The target was a DUF2147 domain-containing protein from Saprospirales. Its site combined strands bearing basic and aromatic side chains with a largely hydrophobic loop.

Target sequence: MKKSVFCFLLSLVTVACMGQQKITGMWKNIDDEDGKEKSHIQIFEKNGKLHAKVVKLLANATVRVCEKCSGANKNKPIEGMEILWDLKKVSDKEYEDGKILNPKNGKEYDCFISLVEPNKLKVRGYMGVSMFGKTQYWYRVN

Starting minibinder, 65 residues: QLIEEIKEVLRYIFKNNGGEDNEAVIAKGVAALKKAKEDGDLDFVFDGISKEAYEEMKELLDEAQ

A model of the two together, with the target as the first chain:
């Protein structure tokens, strides 16, 4: 009687989880002066365009009211404030032709955003031409 | 003339940073610089651009009034 000797290596096919990274969701910004988180920002879709609001100001944020804003935002709390609006889709990773408000100085700039890593968002405010501006990076919060 | 000097500095900045330098882009750049000067925003506009180019442009904008 022949005994079956088996040597069978189960080849485990690991399915790598390839997550779709969406720009909507919760993000944190880091203050470039002290390297600390100051706020959590929700990016959401409204009428086919992206908007964002400050949903939480952390306790170490020293500017908490937009004293220098004009119009409806003047002297309003920054927590709950819409600071980014009307971003139009160029691709799954890039939205452009929007506006961003800096609540520290009350000024509004043209804006584009781009997902540069799954959890890292480039946010550039600019004037007239994209070369004339400043870039921030927001990081995903889960 | 001062406007042309401003445009020449813009062409230098855009060429050195991989940007477009066609006349329409340069005209938008000039308009943005005038607004930034009026609003006190030149530091924002020149974030990441060399200090030498910033100082030269600031002098030209002051003279172009």
């Amino acid at each position: 009687m022949k005994k079956s000797v088996f040597c069978f290596l189960l080849s485990l096919v690991t399915v790598a989880c390839m997550g779709q990274q969406k720009i909507t969701g919760m993000w944190k910004n880091i203050d470039d002066e002290d390297g600390k988180e100051k706020s959590h920002i929700q990016i959401f879709e409204k009428n086919g365009k992206l908007h964002a609001k400050v949903v939480k100001l952390l306790a170490n944020a020293t500017v908490r009211v937009c004293e220098k804003c004009s119009g409806a935002n003047k002297n309003k709390p920054i927590e709950g404030m819409e600071i980014l609006w009307d971003l139009k889709k160029v691709s799954d990773k890039e939205y452009e032709d929007g506006k961003i408000l800096n609540p520290k100085n009350g000024k509004e700039y043209d804006c584009f955003i781009s997902l540069v890593e799954p959890n890292k968002l480039k946010v550039r405010g600019y004037m007239g031409v994209s070369m004339f501006g400043k870039t921030q990076y927001w990081y995903r919060v889960n | 003339q001062l406007i042309e000097e401003i445009k020449e500095v813009l062409r230098y900045i855009f060429k050195n940073n991989g940007g477009e330098d066609n006349e329409a882009v340069i005209a938008k750049g000039v308009a943005a610089l005038k607004k930034a000067k009026e609003d006190g925003d030149l530091d924002f506009v020149f974030d990441g651009i060399s200090k030498e180019a910033y100082e030269e442009m600031k002098e030209l904008l002051d003279e172009a009034q």

The target loop presented Met127, Val129, Met131 and Phe132 to the binder's first three helices, with Lys107, Tyr109 and Lys134 on the strands nearby. Binder Phe44 lay across both parts. Throughout, residues numbered above 100 are the target's and the rest are the binder's. Every structure and every effect on binding was computed, and none was measured.

The first design had phenylalanine in place of Asp41 and methionine in place of Ile49. Asp41, on helix 3, had formed a salt bridge with Lys107 and a hydrogen bond with Tyr109, while Ile49, in a loop, lay against Phe132. Placed in the starting design, the pair shifted predicted binding very unfavorably. No reliable pose emerged, plausibly because phenylalanine could make neither polar interaction, though the methionine may have contributed.

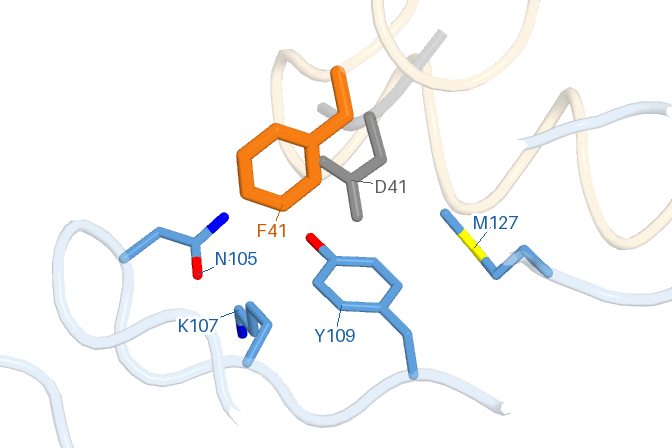
Phenylalanine (orange) in place of Asp41 (gray), with target Lys107, Tyr109 and Met127 (blue). Dashes in these pictures mark polar contacts in a single prediction; the discussion ignores those that don't recur across predictions.

Next came tryptophan in place of Asp39, a helix 2 residue with a backbone hydrogen bond to Lys107, and methionine in place of Val45, which met Met127 and Phe132 from helix 3. The predicted verdict was a large loss against the start. The binder's position became uncertain, and either larger side chain might have crowded the interface.

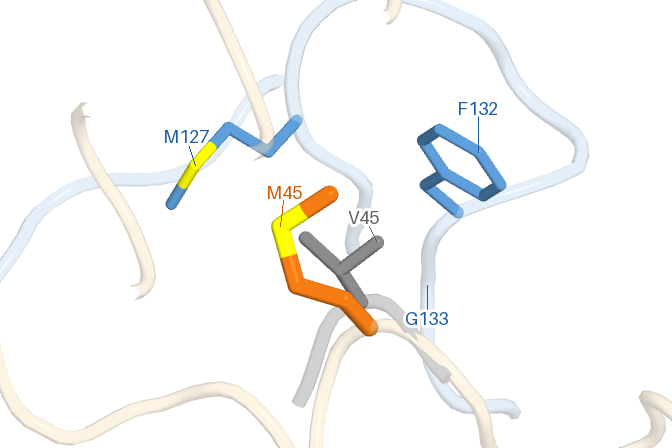
Methionine in place of Val45, with target Met127, Phe132 and Gly133.

Helix 2 then received tryptophan in place of Lys35, which had rested on Met127, and asparagine in place of Asp39, the partner of Lys107. With these applied, the hold on the target was expected to weaken sharply. The complex was poorly defined, so extra bulk beside Met127 and lost charge near Lys107 both remained possible causes.

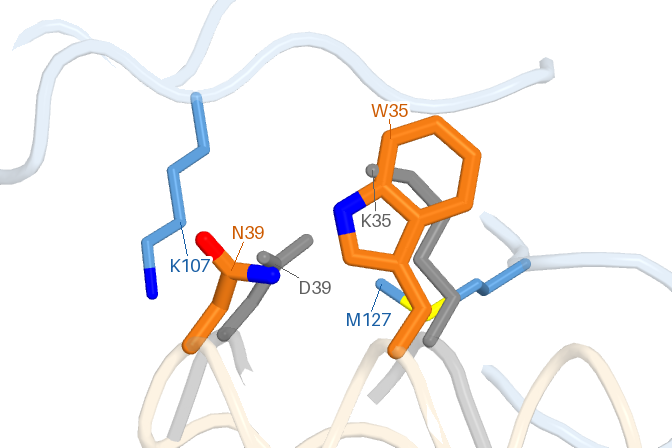
Asparagine in place of Asp39 and tryptophan in place of Lys35, with target Lys107 and Met127.

Phenylalanine in place of Val45, the contact for Met127 and Phe132, was tried alone. With it, the modelled binder held the target far less firmly than the start did. It found no dependable pose, suggesting that the space filled by valine could not take an aromatic ring.

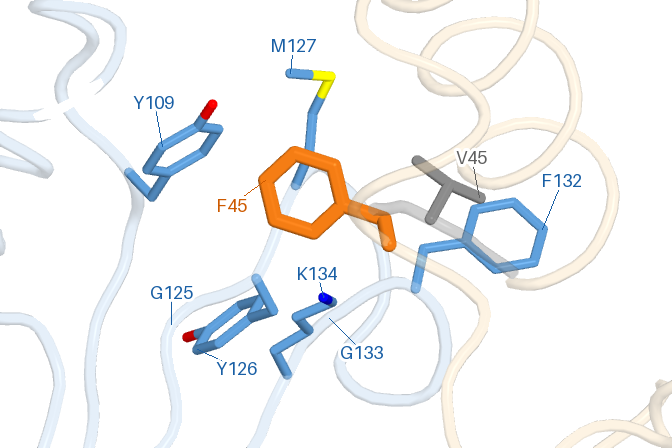
Phenylalanine in place of Val45, with target Tyr109, Met127, Phe132 and Lys134.

Another design put isoleucine in place of Leu10, which met Phe132 from helix 1, and threonine in place of Asp47, a loop residue against Lys134. In this variant, the computed bond with the target was much weaker than at the start. Its contacts could not be trusted. Both new side chains branch close to the backbone, which may have disturbed the local fit.

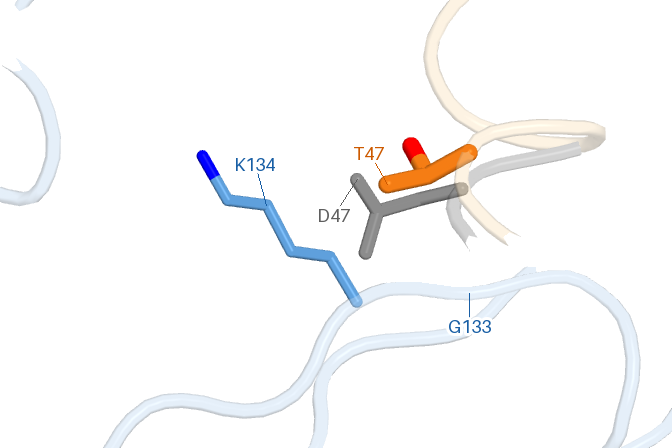
Threonine in place of Asp47, with target Gly133 and Lys134.

Leucine in place of Asn17 was paired with phenylalanine in place of Val25. Asn17, on helix 1, had lain against Met131, and Val25, on helix 2, had grazed Val129. Together they moved predicted binding far in the unfavorable direction. No clear pose remained, so added hydrophobicity beside this loop was apparently not enough to ensure a fit.

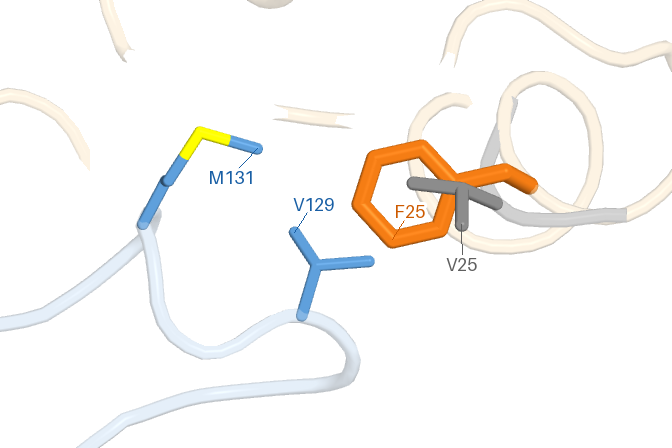
Phenylalanine in place of Val25, with target Val129 and Met131.

Phenylalanine in place of Ala36 enlarged a helix 2 side chain that sat against Met127. The computed verdict was a heavy loss. The binder could not be placed reliably, probably because alanine had allowed a close approach that the ring blocked.

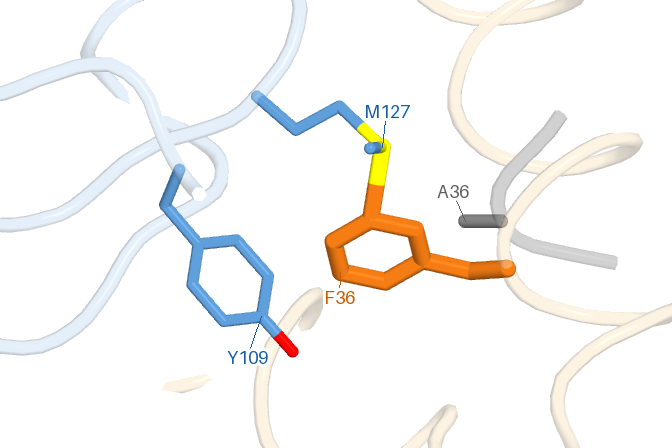
Phenylalanine in place of Ala36, with target Tyr109 and Met127.

The next design carried isoleucine in place of Lys34, a helix 2 residue without lasting target contact, and leucine in place of Ile49, beside Phe132. With both applied, binding was expected to persist about unchanged, and the starting design was kept. Neither new residue touched the target consistently, which hinted that the contact from position 49 was dispensable here.

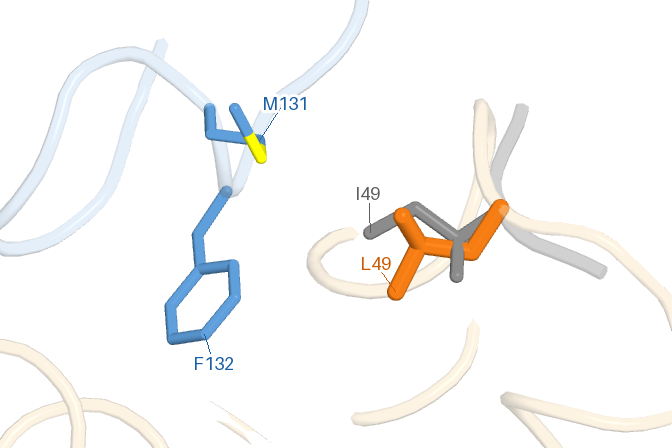
Leucine in place of Ile49, with target Met131 and Phe132.

Two loop substitutions followed: asparagine in place of Gly40, which had no regular target partner, and serine in place of Ile49, the neighbor of Phe132. With them, the binder was predicted to hold the target less firmly. The pose was uncertain. Serine removed hydrophobic bulk that leucine had preserved, but losing glycine could also have strained the turn.

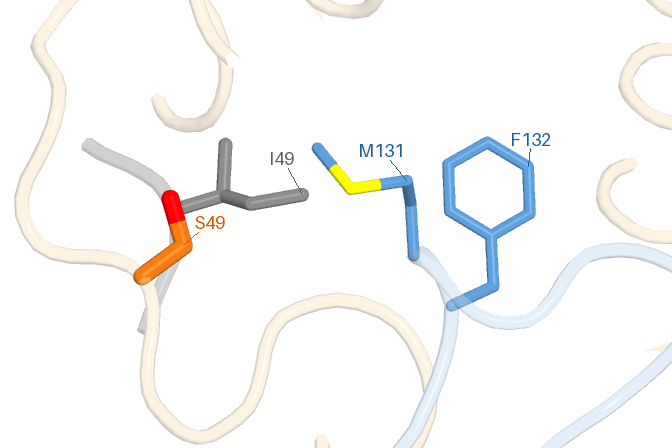
Serine in place of Ile49, with target Met131 and Phe132.

Alanine in place of Leu33, on helix 2, and glycine in place of Val45 shortened two side chains that met Phe132, the valine also meeting Met127. The modelled bond was far weaker than in the starting design. No credible arrangement was found, perhaps because the pocket for Phe132 lost part of its lining, or because glycine loosened helix 3.

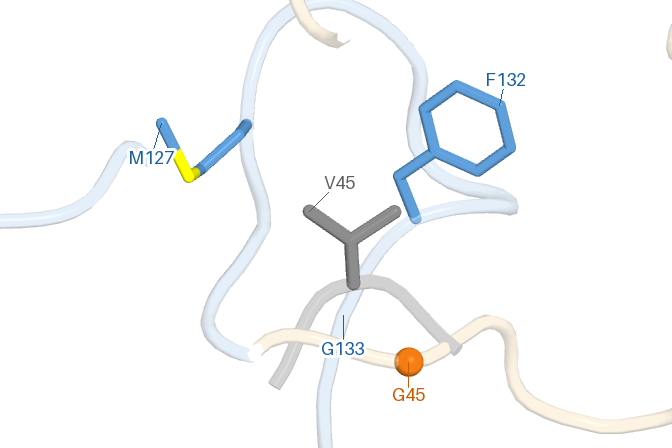
Glycine in place of Val45, laid onto the earlier design's pose, with target Met127, Phe132 and Gly133.

Methionine in place of Phe46, on helix 3, and aspartate in place of Gly48, in the following loop, changed two positions that had not engaged the target steadily. They left predicted binding about where it was and were not kept. Asp48 formed a salt bridge with target Arg124, Met46 brushed Phe132, and Ile49 reached Met131. However, Ala32 lost Phe132, and Ala36 and Phe44 lost Met127, so gains and losses may have cancelled.

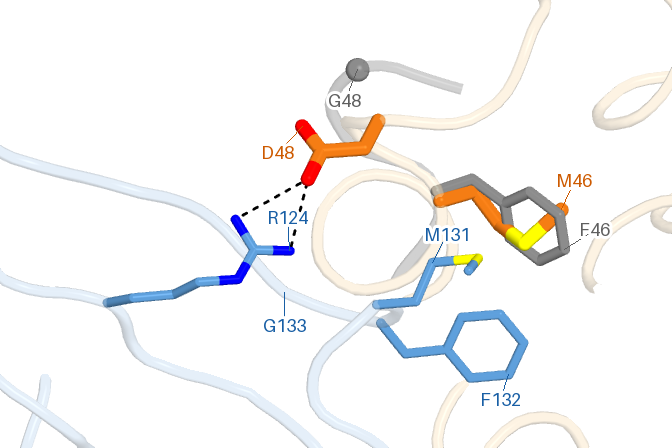
Aspartate in place of Gly48 and methionine in place of Phe46, with target Arg124, Met131 and Phe132.

Isoleucine in place of Gly29 added a side chain where helix 2 had only skimmed Val129 and Phe132. The prediction was a large loss. The pose became unreliable, suggesting that a branched side chain was too big for the gap.

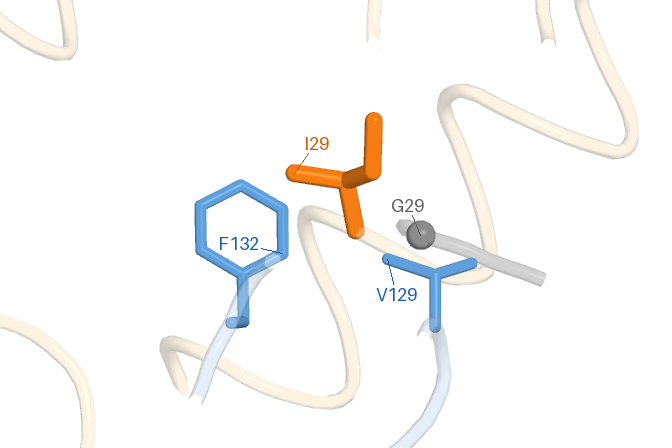
Isoleucine in place of Gly29, with target Val129 and Phe132.

Asparagine in place of Val25, which had grazed Val129, came with glutamate in place of Asp39, which had the backbone hydrogen bond to Lys107. With these applied, binding was expected to strengthen, and this became the best design so far. Both contacts persisted, while binder Phe14 lost touch with Phe132. The contacts did not explain the gain, and neither substitution could be credited alone.

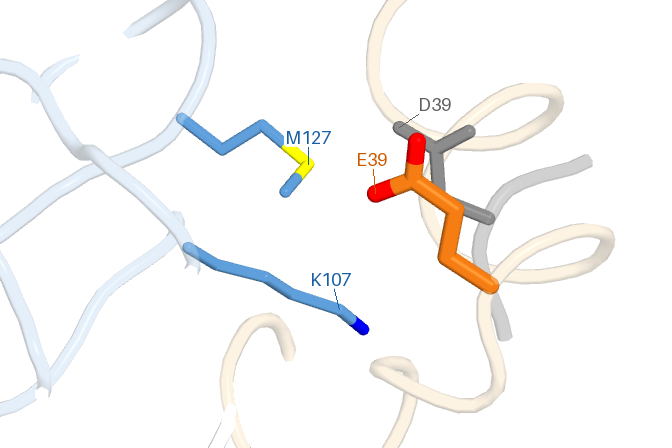
Glutamate in place of Asp39, with target Lys107 and Met127.

On that background, helix 2 took serine in place of Lys28, which lightly touched Gly128 and Val129, and glutamine in place of Leu33, which pressed against Phe132. The modelled binder held the target much less firmly than the best design so far. Its placement was unresolved. A polar amide beside Phe132 seemed the likelier cause, though its effect was not isolated.

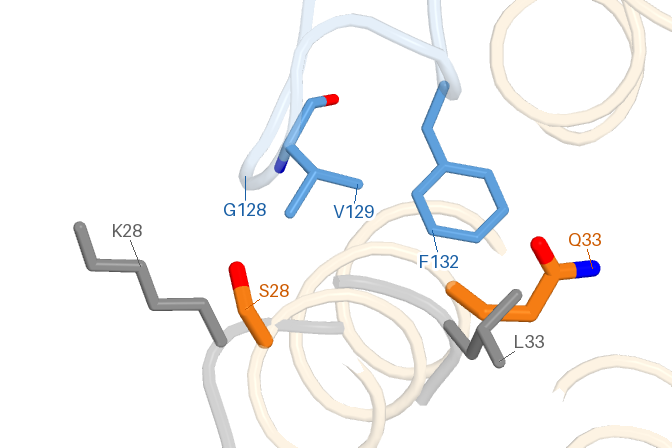
Serine in place of Lys28 and glutamine in place of Leu33, with target Gly128, Val129 and Phe132.

Alanine in place of Gly29 revisited the position that skimmed Val129 and Phe132. In this variant, the predicted bond was stronger than in the best design so far, and the substitution was carried forward. Ala29 now nestled against both target residues. A methyl group apparently filled a gap too small for isoleucine, and may also have steadied the helix.

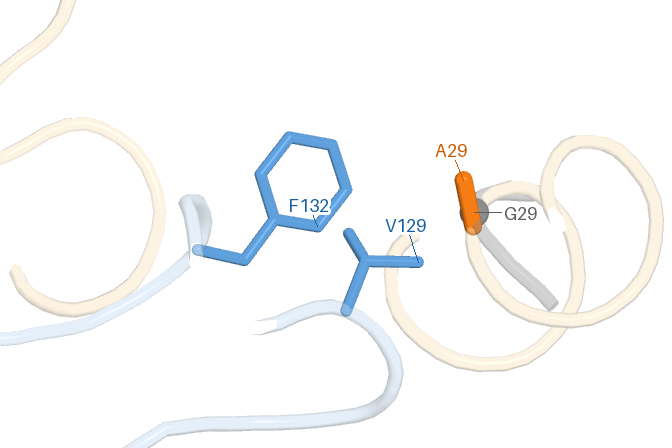
Alanine in place of Gly29, with target Val129 and Phe132.

Valine in place of Ala36, against Met127, was combined with alanine in place of Asp41, the polar partner of Lys107 and Tyr109. Placed in the best design so far, they shifted computed binding very unfavorably. There was no trustworthy pose to inspect, but crowding at position 36 and loss of the carboxylate at 41 would each fit the earlier results.

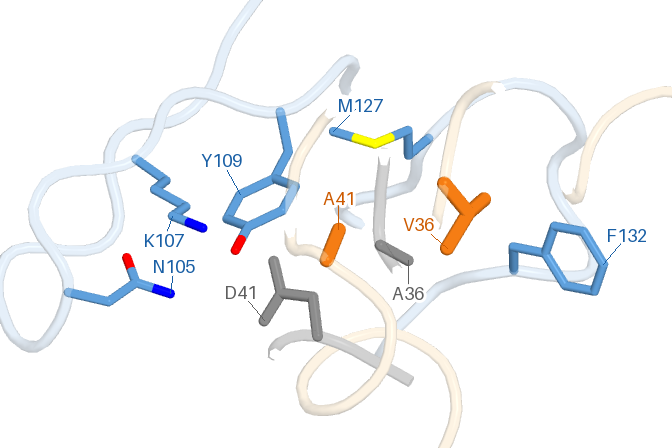
Alanine in place of Asp41 and valine in place of Ala36, with target Lys107, Tyr109 and Met127.

The loop after helix 3 then took alanine in place of Asp47, which lay against Lys134, and asparagine in place of Gly48, which just reached Gly133. The predicted verdict was a gain, and both were kept. Ala47 retained the Lys134 contact, and Asn48 made a hydrogen bond to Arg124. That new bond was a plausible reason, although the alanine may have helped too.

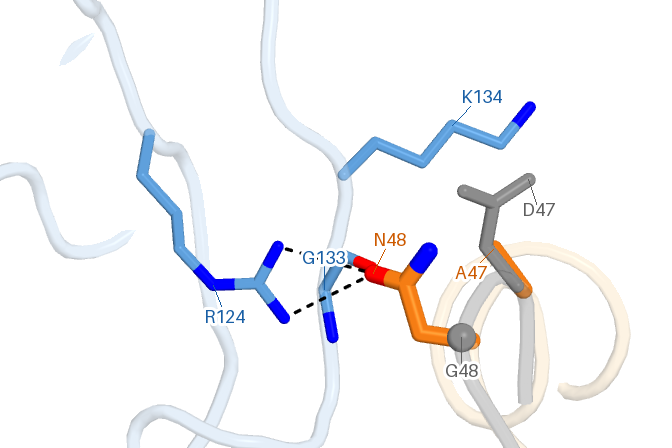
Alanine in place of Asp47 and asparagine in place of Gly48, with target Arg124, Gly133 and Lys134.

Phenylalanine in place of Ile49, against Phe132, was tried with leucine in place of Ala64, a helix 4 residue with no stable target contact. With both applied, binding was expected to weaken greatly. Phe49 lay against Met131 and Phe132, and Leu64 stayed unengaged, but Asn48 lost its hydrogen bond to Arg124. The ring may have displaced the binder's loop, though an effect of Leu64 could not be excluded.

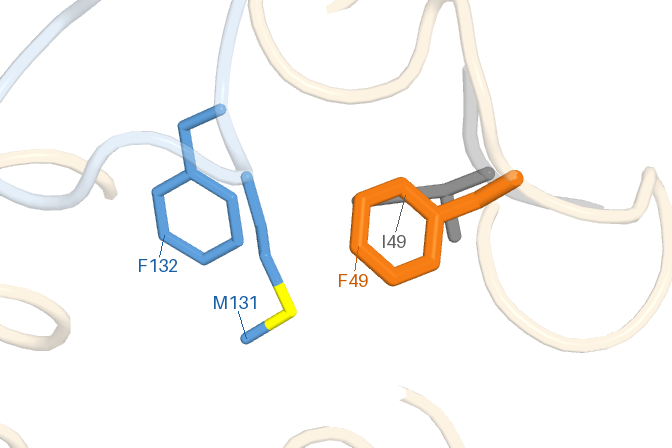
Phenylalanine in place of Ile49, with target Met131 and Phe132.

The best design overall had asparagine in place of Val25, alanine in place of Gly29, glutamate in place of Asp39, alanine in place of Asp47 and asparagine in place of Gly48. Its predicted binding was far better than that of the start, and its interface was modelled with confidence.

Final sequence: QLIEEIKEVLRYIFKNNGGEDNEANIAKAVAALKKAKEEGDLDFVFANISKEAYEEMKELLDEAQ

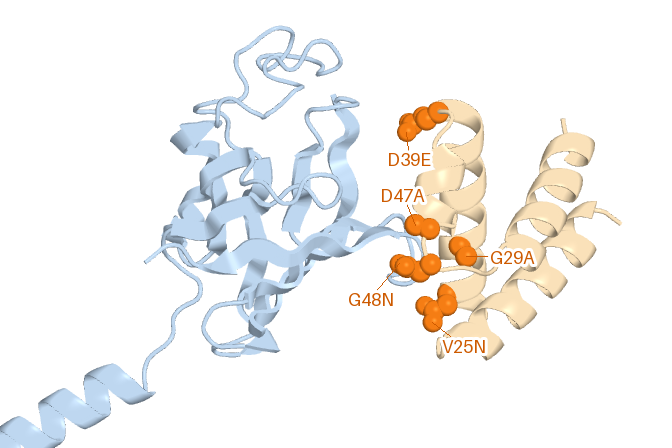
The final complex, with the target in pale blue, the binder in pale orange and the side chains that differ from the start as orange spheres.

The predictions favored a closely fitted hydrophobic surface around target Met127 and Phe132. That meant medium aliphatic side chains at binder Leu10, Leu33 and Val45, isoleucine or leucine at 49, and small alanines at 29, 32 and 36. The evidence on size was clearest at 29, 36 and 45, where substitutions were tried alone. Phe14 covered Val129 and Met131, and Phe44 spanned the strands and loop, but neither these nor Ala32 were varied.

At the polar edge, the favored designs kept Asp41 beside target Lys107 and Tyr109, an acidic residue at 39, and Asn48 within reach of Arg124. The predictions argued against aromatic rings at 36 and 45 and against isoleucine at 29. Less certainly, because the substitutions came in pairs, they also argued against removing Asp41, making Leu33 small or polar, and putting a ring at 49.